# Mutating a nanobody against the ribonuclease VapC

The starting design is a 114-residue nanobody directed at the ribonuclease VapC from an Actinomycetes bacterium. It has no settled position on the target in the model, so none of its contacts can be trusted. All structures and binding effects described here are computed rather than measured, and they may be mistaken.

The target sequence is: MIVYLDTSALVKALIEEEGSEVAAVLWSEADGIYSSRLAYPEARAALAASLRGNRSNIQQHREARTELERRWMQLSIVEVSPEVAGAAGEVAEEYGLGGYDAVHLASAFASGGGDITLVTWDRDLAQAGSRAGLGVAPALHL

The starting nanobody is: QVQLVESGGGLVQAGGSLRLSCAASGSSISSNLMGWYRQAPGKQRELVAAIGSKGYAKYADSVKGRFTLSRDNAKNTVYLQMNSLKPEDTAVYYCNVLTGSDYWGQGTQVTVSS

Structure prediction before any mutation:
Amino acid sequence: MIVYLDTSALVKALIEEEGSEVAAVLWSEADGIYSSRLAYPEARAALAASLRGNRSNIQQHREARTELERRWMQLSIVEVSPEVAGAAGEVAEEYGLGGYDAVHLASAFASGGGDITLVTWDRDLAQAGSRAGLGVAPALHL
Amino acid sequence: QVQLVESGGGLVQAGGSLRLSCAASGSSISSNLMGWYRQAPGKQRELVAAIGSKGYAKYADSVKGRFTLSRDNAKNTVYLQMNSLKPEDTAVYYCNVLTGSDYWGQGTQVTVSS
């Protein structure tokens, strides 16, 4: 099983929150895990926001930072090349996505050929991925 | 193209047990990650437990130690054993394929009275 993680999915492997159980199973079971270079600054920003919002304390933040570096070394990274950026522009227009979500969708298509599962907790990205013919996980709320 | 049918729900007193079944048809689920979700009235659907094809399982903190997720690939079925049930476990329970096409059955109602 080959998966592509957007930043929402990556962060669930870094901190304990709703959905971290799914992320843990995916990391243990996947044969290959892809994400975008963009996911790194996005994940760092999400961890910082959690600290500012008191959803984590300084020790939890340090642990999540360390876990990010460890997990990052296990990913196959899709660069935001001119080709990927161009494809992101196309899918942003076609599916009504914001720029970051569009980069993730385009990067998912660039990952592993045609047999990749998009893993995201972002509803707009999940919907776009499904319409584009990708497997999408997890099943999201109504 | 998988279809899922949940069963085994019912009315039970607090402290009791139930075993839920998730029977899959249309395709094999033996290589898929499987999960159980629940939705209480007025609340969002939440993950209860997940199990991988290789047997790795994780549980939500609220059910850890009380619920056990298992699979029988020969029957194309996943089970949720629920012990020490509490009124807060009252919900409609759904199984789902965590990796693949989005399909939701009707679910099975679990009601725990005090």

Residues are numbered sequentially along each chain, without an antibody numbering scheme. Every mutation is in the nanobody, and each variant is compared with the working design, meaning the best one so far.

## 1. G52I

Honestly, the G52I mutant looks like a step backward for predicted binding. It replaces a CDR2 glycine with a branched hydrophobic residue, which needs more room and restricts the backbone. Neither version docks reliably, so I cannot point to a particular clash. The working design keeps G52.

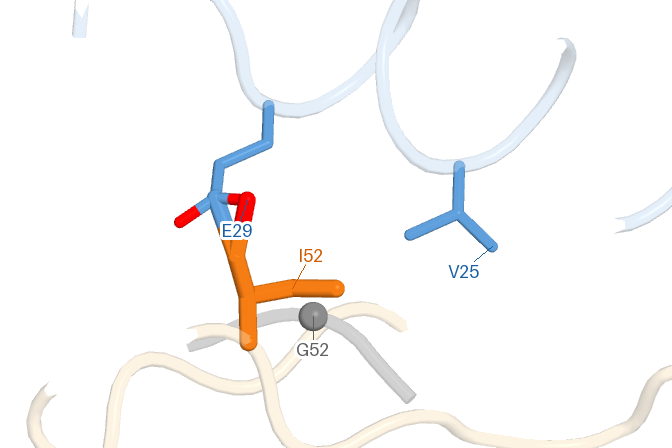
G52I is shown near target V25 and E29, with the old residue in gray, the new one in orange and target residues in blue. The close-ups each come from a single predicted structure, whose polar contacts are dashed; the description keeps to bonds found in a majority of the models.

## 2. I51Y

With I51Y, also in CDR2, the predicted outcome is a decline in binding. In nanobodies this position usually points inward and supports the loop, so a large aromatic ring may be hard to accommodate. That is an inference from the fold, since the binding mode is uncertain with either residue. I51 stays.

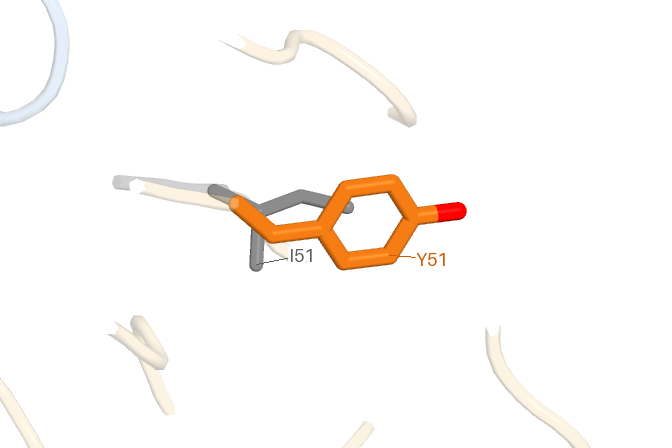
The close-up of I51Y has no target residue near enough to be drawn.

## 3. G52D

In the presence of G52D, predicted binding appears diminished, and the nanobody still finds no dependable orientation. Aspartate and isoleucine have very different chemistry, yet both fare worse than glycine. This suggests that the position benefits from glycine's small size or backbone freedom. The mutation is dropped.

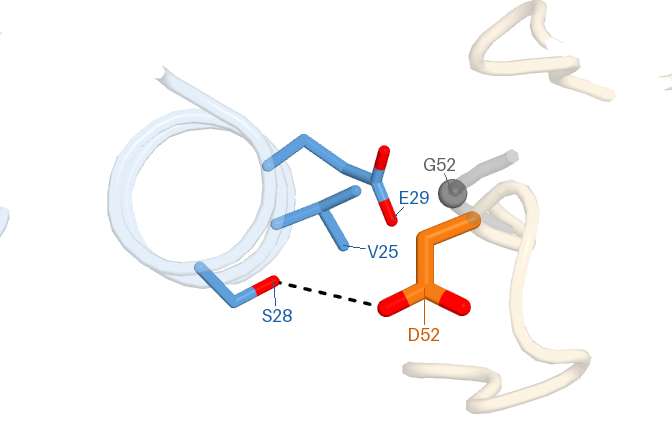
G52D is shown with target V25, S28 and E29.

## 4. K54G

Our model suggests that K54G hinders recognition of the target. It strips a long, positively charged side chain from CDR2 and makes the loop more flexible. The target is rich in acidic residues, so the charge may matter, but no trustworthy interface exists to confirm it. K54 is retained.

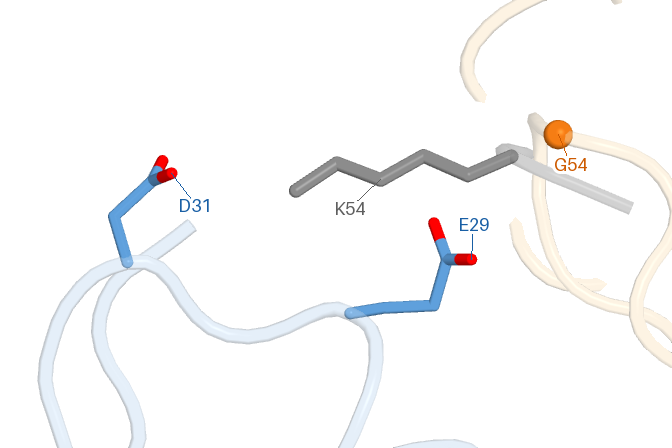
K54G is shown with target E29 and D31.

## 5. I51R

For binding to the target, I51R is predicted to be detrimental. Arginine would bring a charge to a position that is normally buried, and the placement of the nanobody remains unresolved. Taken with the tyrosine result, this hints that the base of CDR2 prefers a compact hydrophobic residue. The isoleucine is kept.

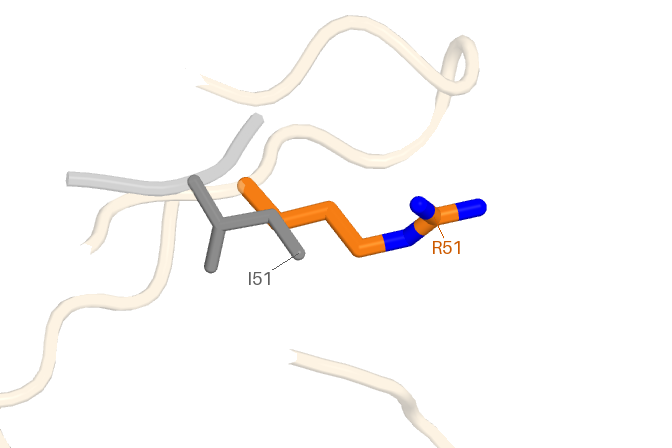
I51R is shown with no target residue within drawing range.

## 6. Y56A

The Y56A mutant looks like a step backward in the prediction. Cutting this CDR2 tyrosine down to a methyl group removes a broad surface of the kind antibodies often lay against their antigens. Neither complex is defined well enough to say what, if anything, the ring was touching. Y56 remains.

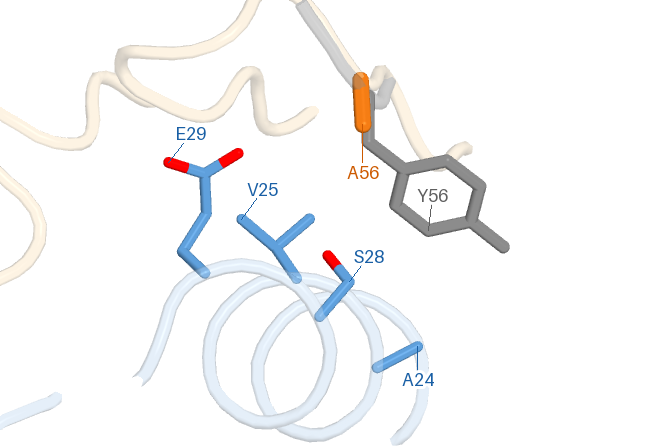
Y56A is shown with target A24, V25, S28 and E29.

## 7. K58Y

The next change is K58Y, at the far end of CDR2, and the computed outcome is a decline. A flexible, positively charged chain becomes a stiff, neutral ring. As at position 54, losing a lysine could be costly against an acidic target, although the docking is too uncertain to test that idea. The working design keeps K58.

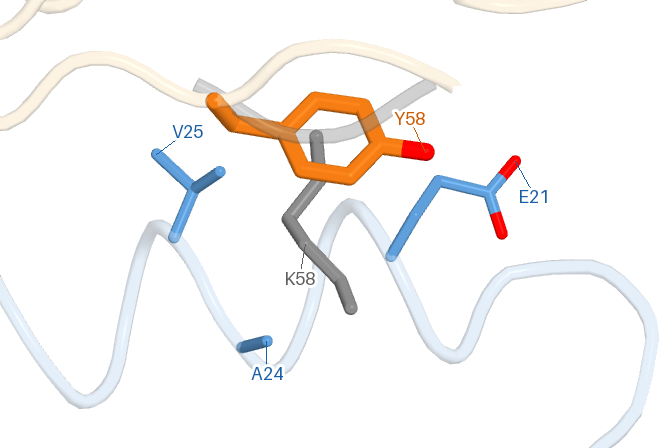
K58Y is shown with target E21, A24 and V25.

## 8. K54Y

With K54Y present, modelled binding appears diminished, and again no clear binding mode emerges. Tyrosine supplies the bulk that glycine lacked, yet it also falls short of lysine. Size alone therefore seems not to be the issue, and the lost charge is a plausible common factor. The mutation is set aside.

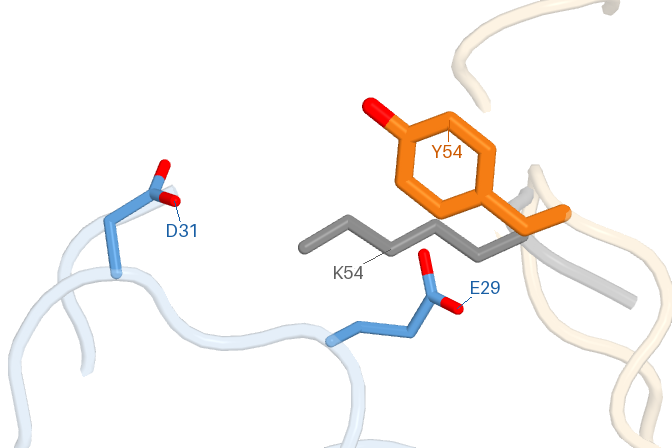
K54Y is shown with target E29 and D31.

## 9. L98A

Our model suggests that L98A makes little difference to recognition of the target. It shortens a hydrophobic side chain in CDR3, and the nanobody is poorly placed both before and after. A tie between two uncertain complexes says little about what leucine could do in a formed interface. L98 stays.

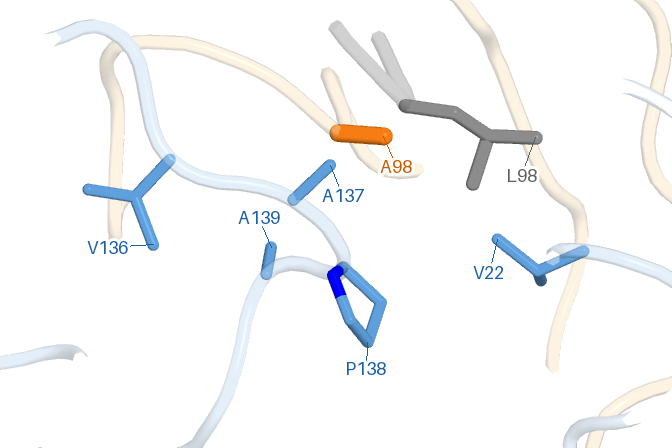
L98A is shown with target V22 and the stretch from V136 to A139.

## 10. Y56E

For predicted binding, Y56E is detrimental. Glutamate swaps the aromatic ring for a negative charge, and there are still no reliable contacts to interpret. Both alanine and glutamate trail tyrosine, so the ring itself may be what is useful. The working design is still the starting sequence.

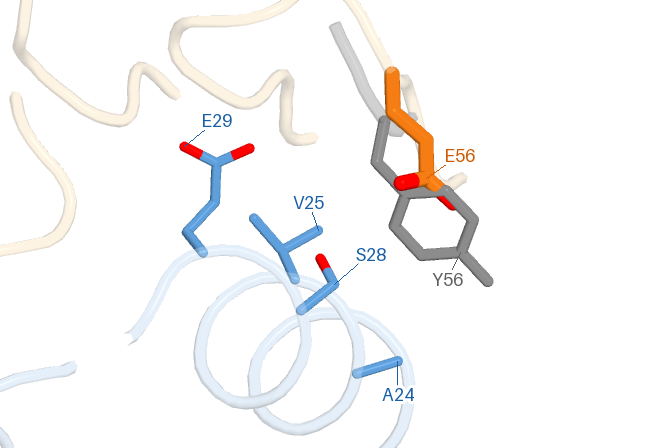
Y56E is shown with target A24, V25, S28 and E29.

## 11. N96D

Honestly, the N96D mutant looks like a large improvement in predicted binding. The nanobody now takes up a defined position, in which D96, at the base of CDR3, forms a hydrogen bond to H141 in the target's C-terminal tail.

Asparagine and aspartate are almost the same size, so the difference probably lies in the chemistry. A carboxylate is a strong hydrogen-bond acceptor and a good partner for histidine, especially if the ring is protonated. This pairing may be what anchors the complex. N96D becomes the working design.

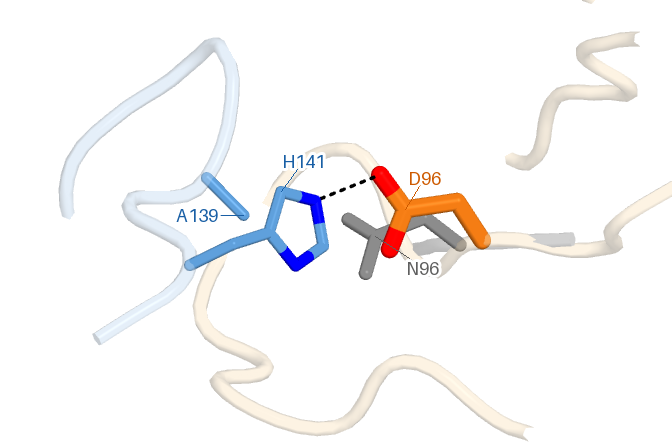
N96D is shown with target A139 and H141.

## 12. D102N

A further change is made to CDR3, D102N, and the predicted outcome is an improvement. D102 only grazes target L140, whereas N102 makes a main-chain hydrogen bond with the backbone of that residue. Nanobody G100 also gains a backbone bond to L140, and nanobody Y103 comes to rest against target L142.

The new hydrogen bonds involve main-chain atoms, so the side chain's effect is probably indirect. Removing a negative charge near the target's C-terminus may let the loop lie closer along the tail. The working design now carries N96D+D102N.

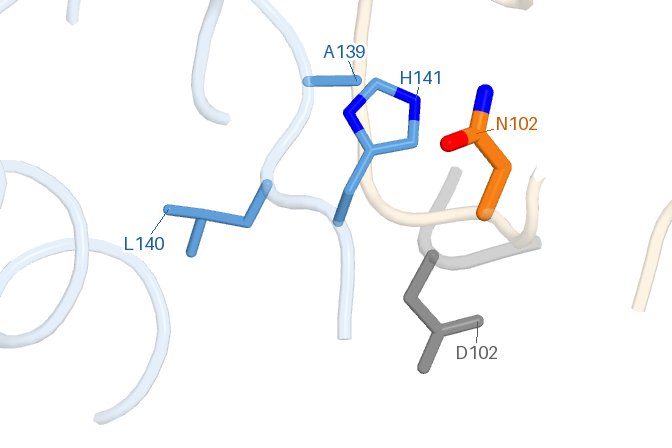
D102N is shown with target A139, L140 and H141.

## 13. D96E

In the presence of D96E, predicted binding appears diminished. Glutamate preserves the hydrogen bond to target H141 and adds packing against it. Nanobody N102 now leans on target A139 and hydrogen-bonds to the L140 backbone in a different way, while S53 in CDR2 picks up a bond to target E29.

However, the backbone-to-backbone bonds from G100 and N102 to L140 are gone, as is the packing of Y103 on L142. My reading is that the extra methylene shifts CDR3 relative to the tail, and that the new contacts do not make up for it. D96 is kept.

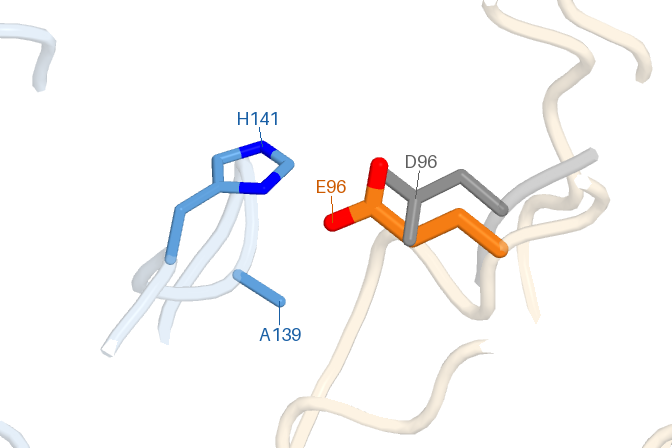
D96E is shown with target A139 and H141.

## 14. G52D

Our model suggests that G52D, now made on the N96D+D102N background, severely hinders recognition of the target. In the working design, G52 sits just within reach of V25 and E29 on a target helix. With aspartate there, the nanobody no longer has a credible docked position.

A carboxylate would probably be crowded against the valine and repelled by the glutamate. Lack of room would also fit the earlier result with isoleucine. G52 stays.

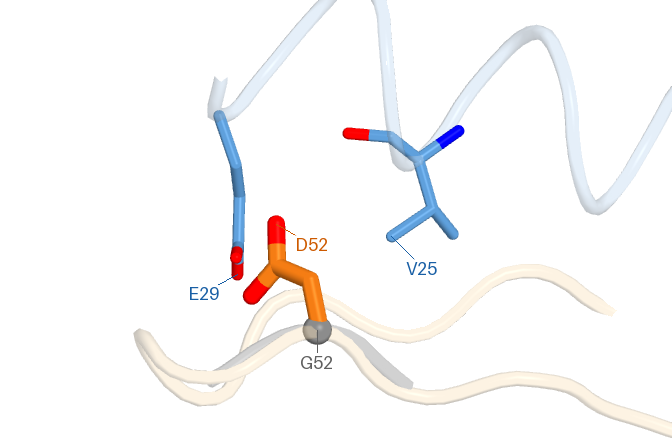
The G52D variant is laid onto the earlier design's pose, with target V25 and E29 drawn.

## 15. L33V

For binding to the target, L33V is predicted to be beneficial. In CDR1, L33 packs against target M1, V25 and L26. The shorter valine keeps V25 and L26, gives up M1 and adds E29. Elsewhere, nanobody L47 meets target V22, and nanobody T99 takes over the contact with M1.

CDR2 changes its hold on target E29 as well: K54 loses its packing and hydrogen bonds there, while S53 gains a hydrogen bond. A smaller hydrophobic residue may let the helix seat more snugly, although these shifts cannot be weighed separately. L33V is carried forward.

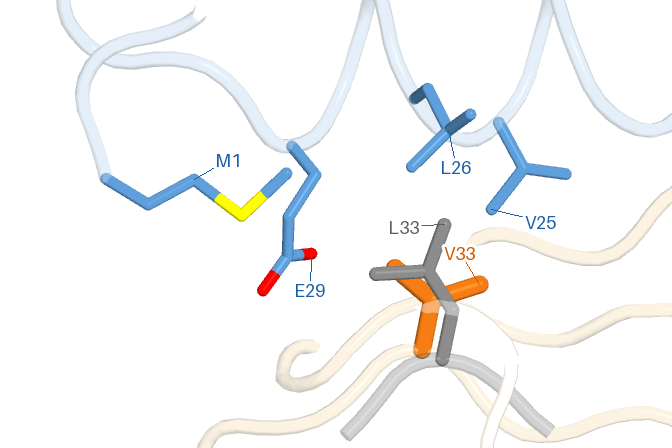
L33V is shown with target M1, V25, L26 and E29.

## What the target wants from a binder

The best design overall is L33V+N96D+D102N. Its predicted binding is far better than that of the start, and its interface is modelled with confidence.

Its sequence is: QVQLVESGGGLVQAGGSLRLSCAASGSSISSNVMGWYRQAPGKQRELVAAIGSKGYAKYADSVKGRFTLSRDNAKNTVYLQMNSLKPEDTAVYYCDVLTGSNYWGQGTQVTVSS

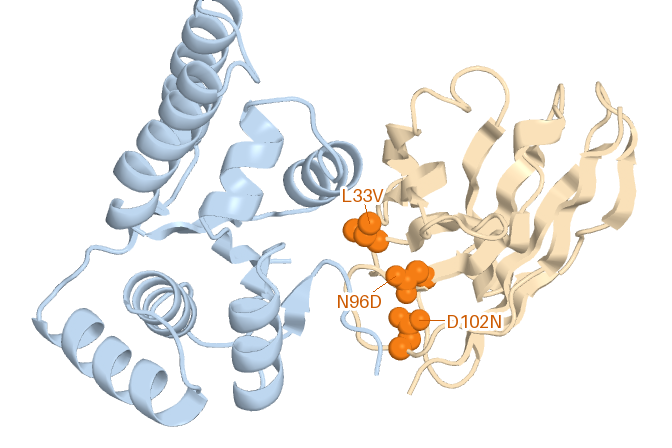
The final complex shows the target in pale blue, the nanobody in pale orange and the side chains that differ from the start as orange spheres.

The predictions favor a binder that holds both the target's C-terminal tail and its helix from E21 to E29. At the tail, they favor a short acidic side chain at nanobody position 96 to pair with target H141, and a neutral amide at 102. In the final model, the N102 backbone bonds to H141, framework W104 packs on the same histidine, and Y103 covers target L142. Nanobody L98 pairs backbones with target A139, and T99 rests on target M1.

Along the helix, the predictions favor a compact hydrophobic residue at 33, against target V25 and L26, with glycine at 52 beside it. Nanobody S53 hydrogen-bonds to target E29, and L47 and L98 cover target V22. The ring of nanobody Y56 lies on target V25 and S28, while K58 stretches over target E21, A24 and V25.

The main things to avoid are a side chain at 52, especially an acidic one, and the longer glutamate at 96. The predictions also favor leaving I51, K54, Y56 and K58 alone, though those were tested only before the nanobody had a defined position on the target.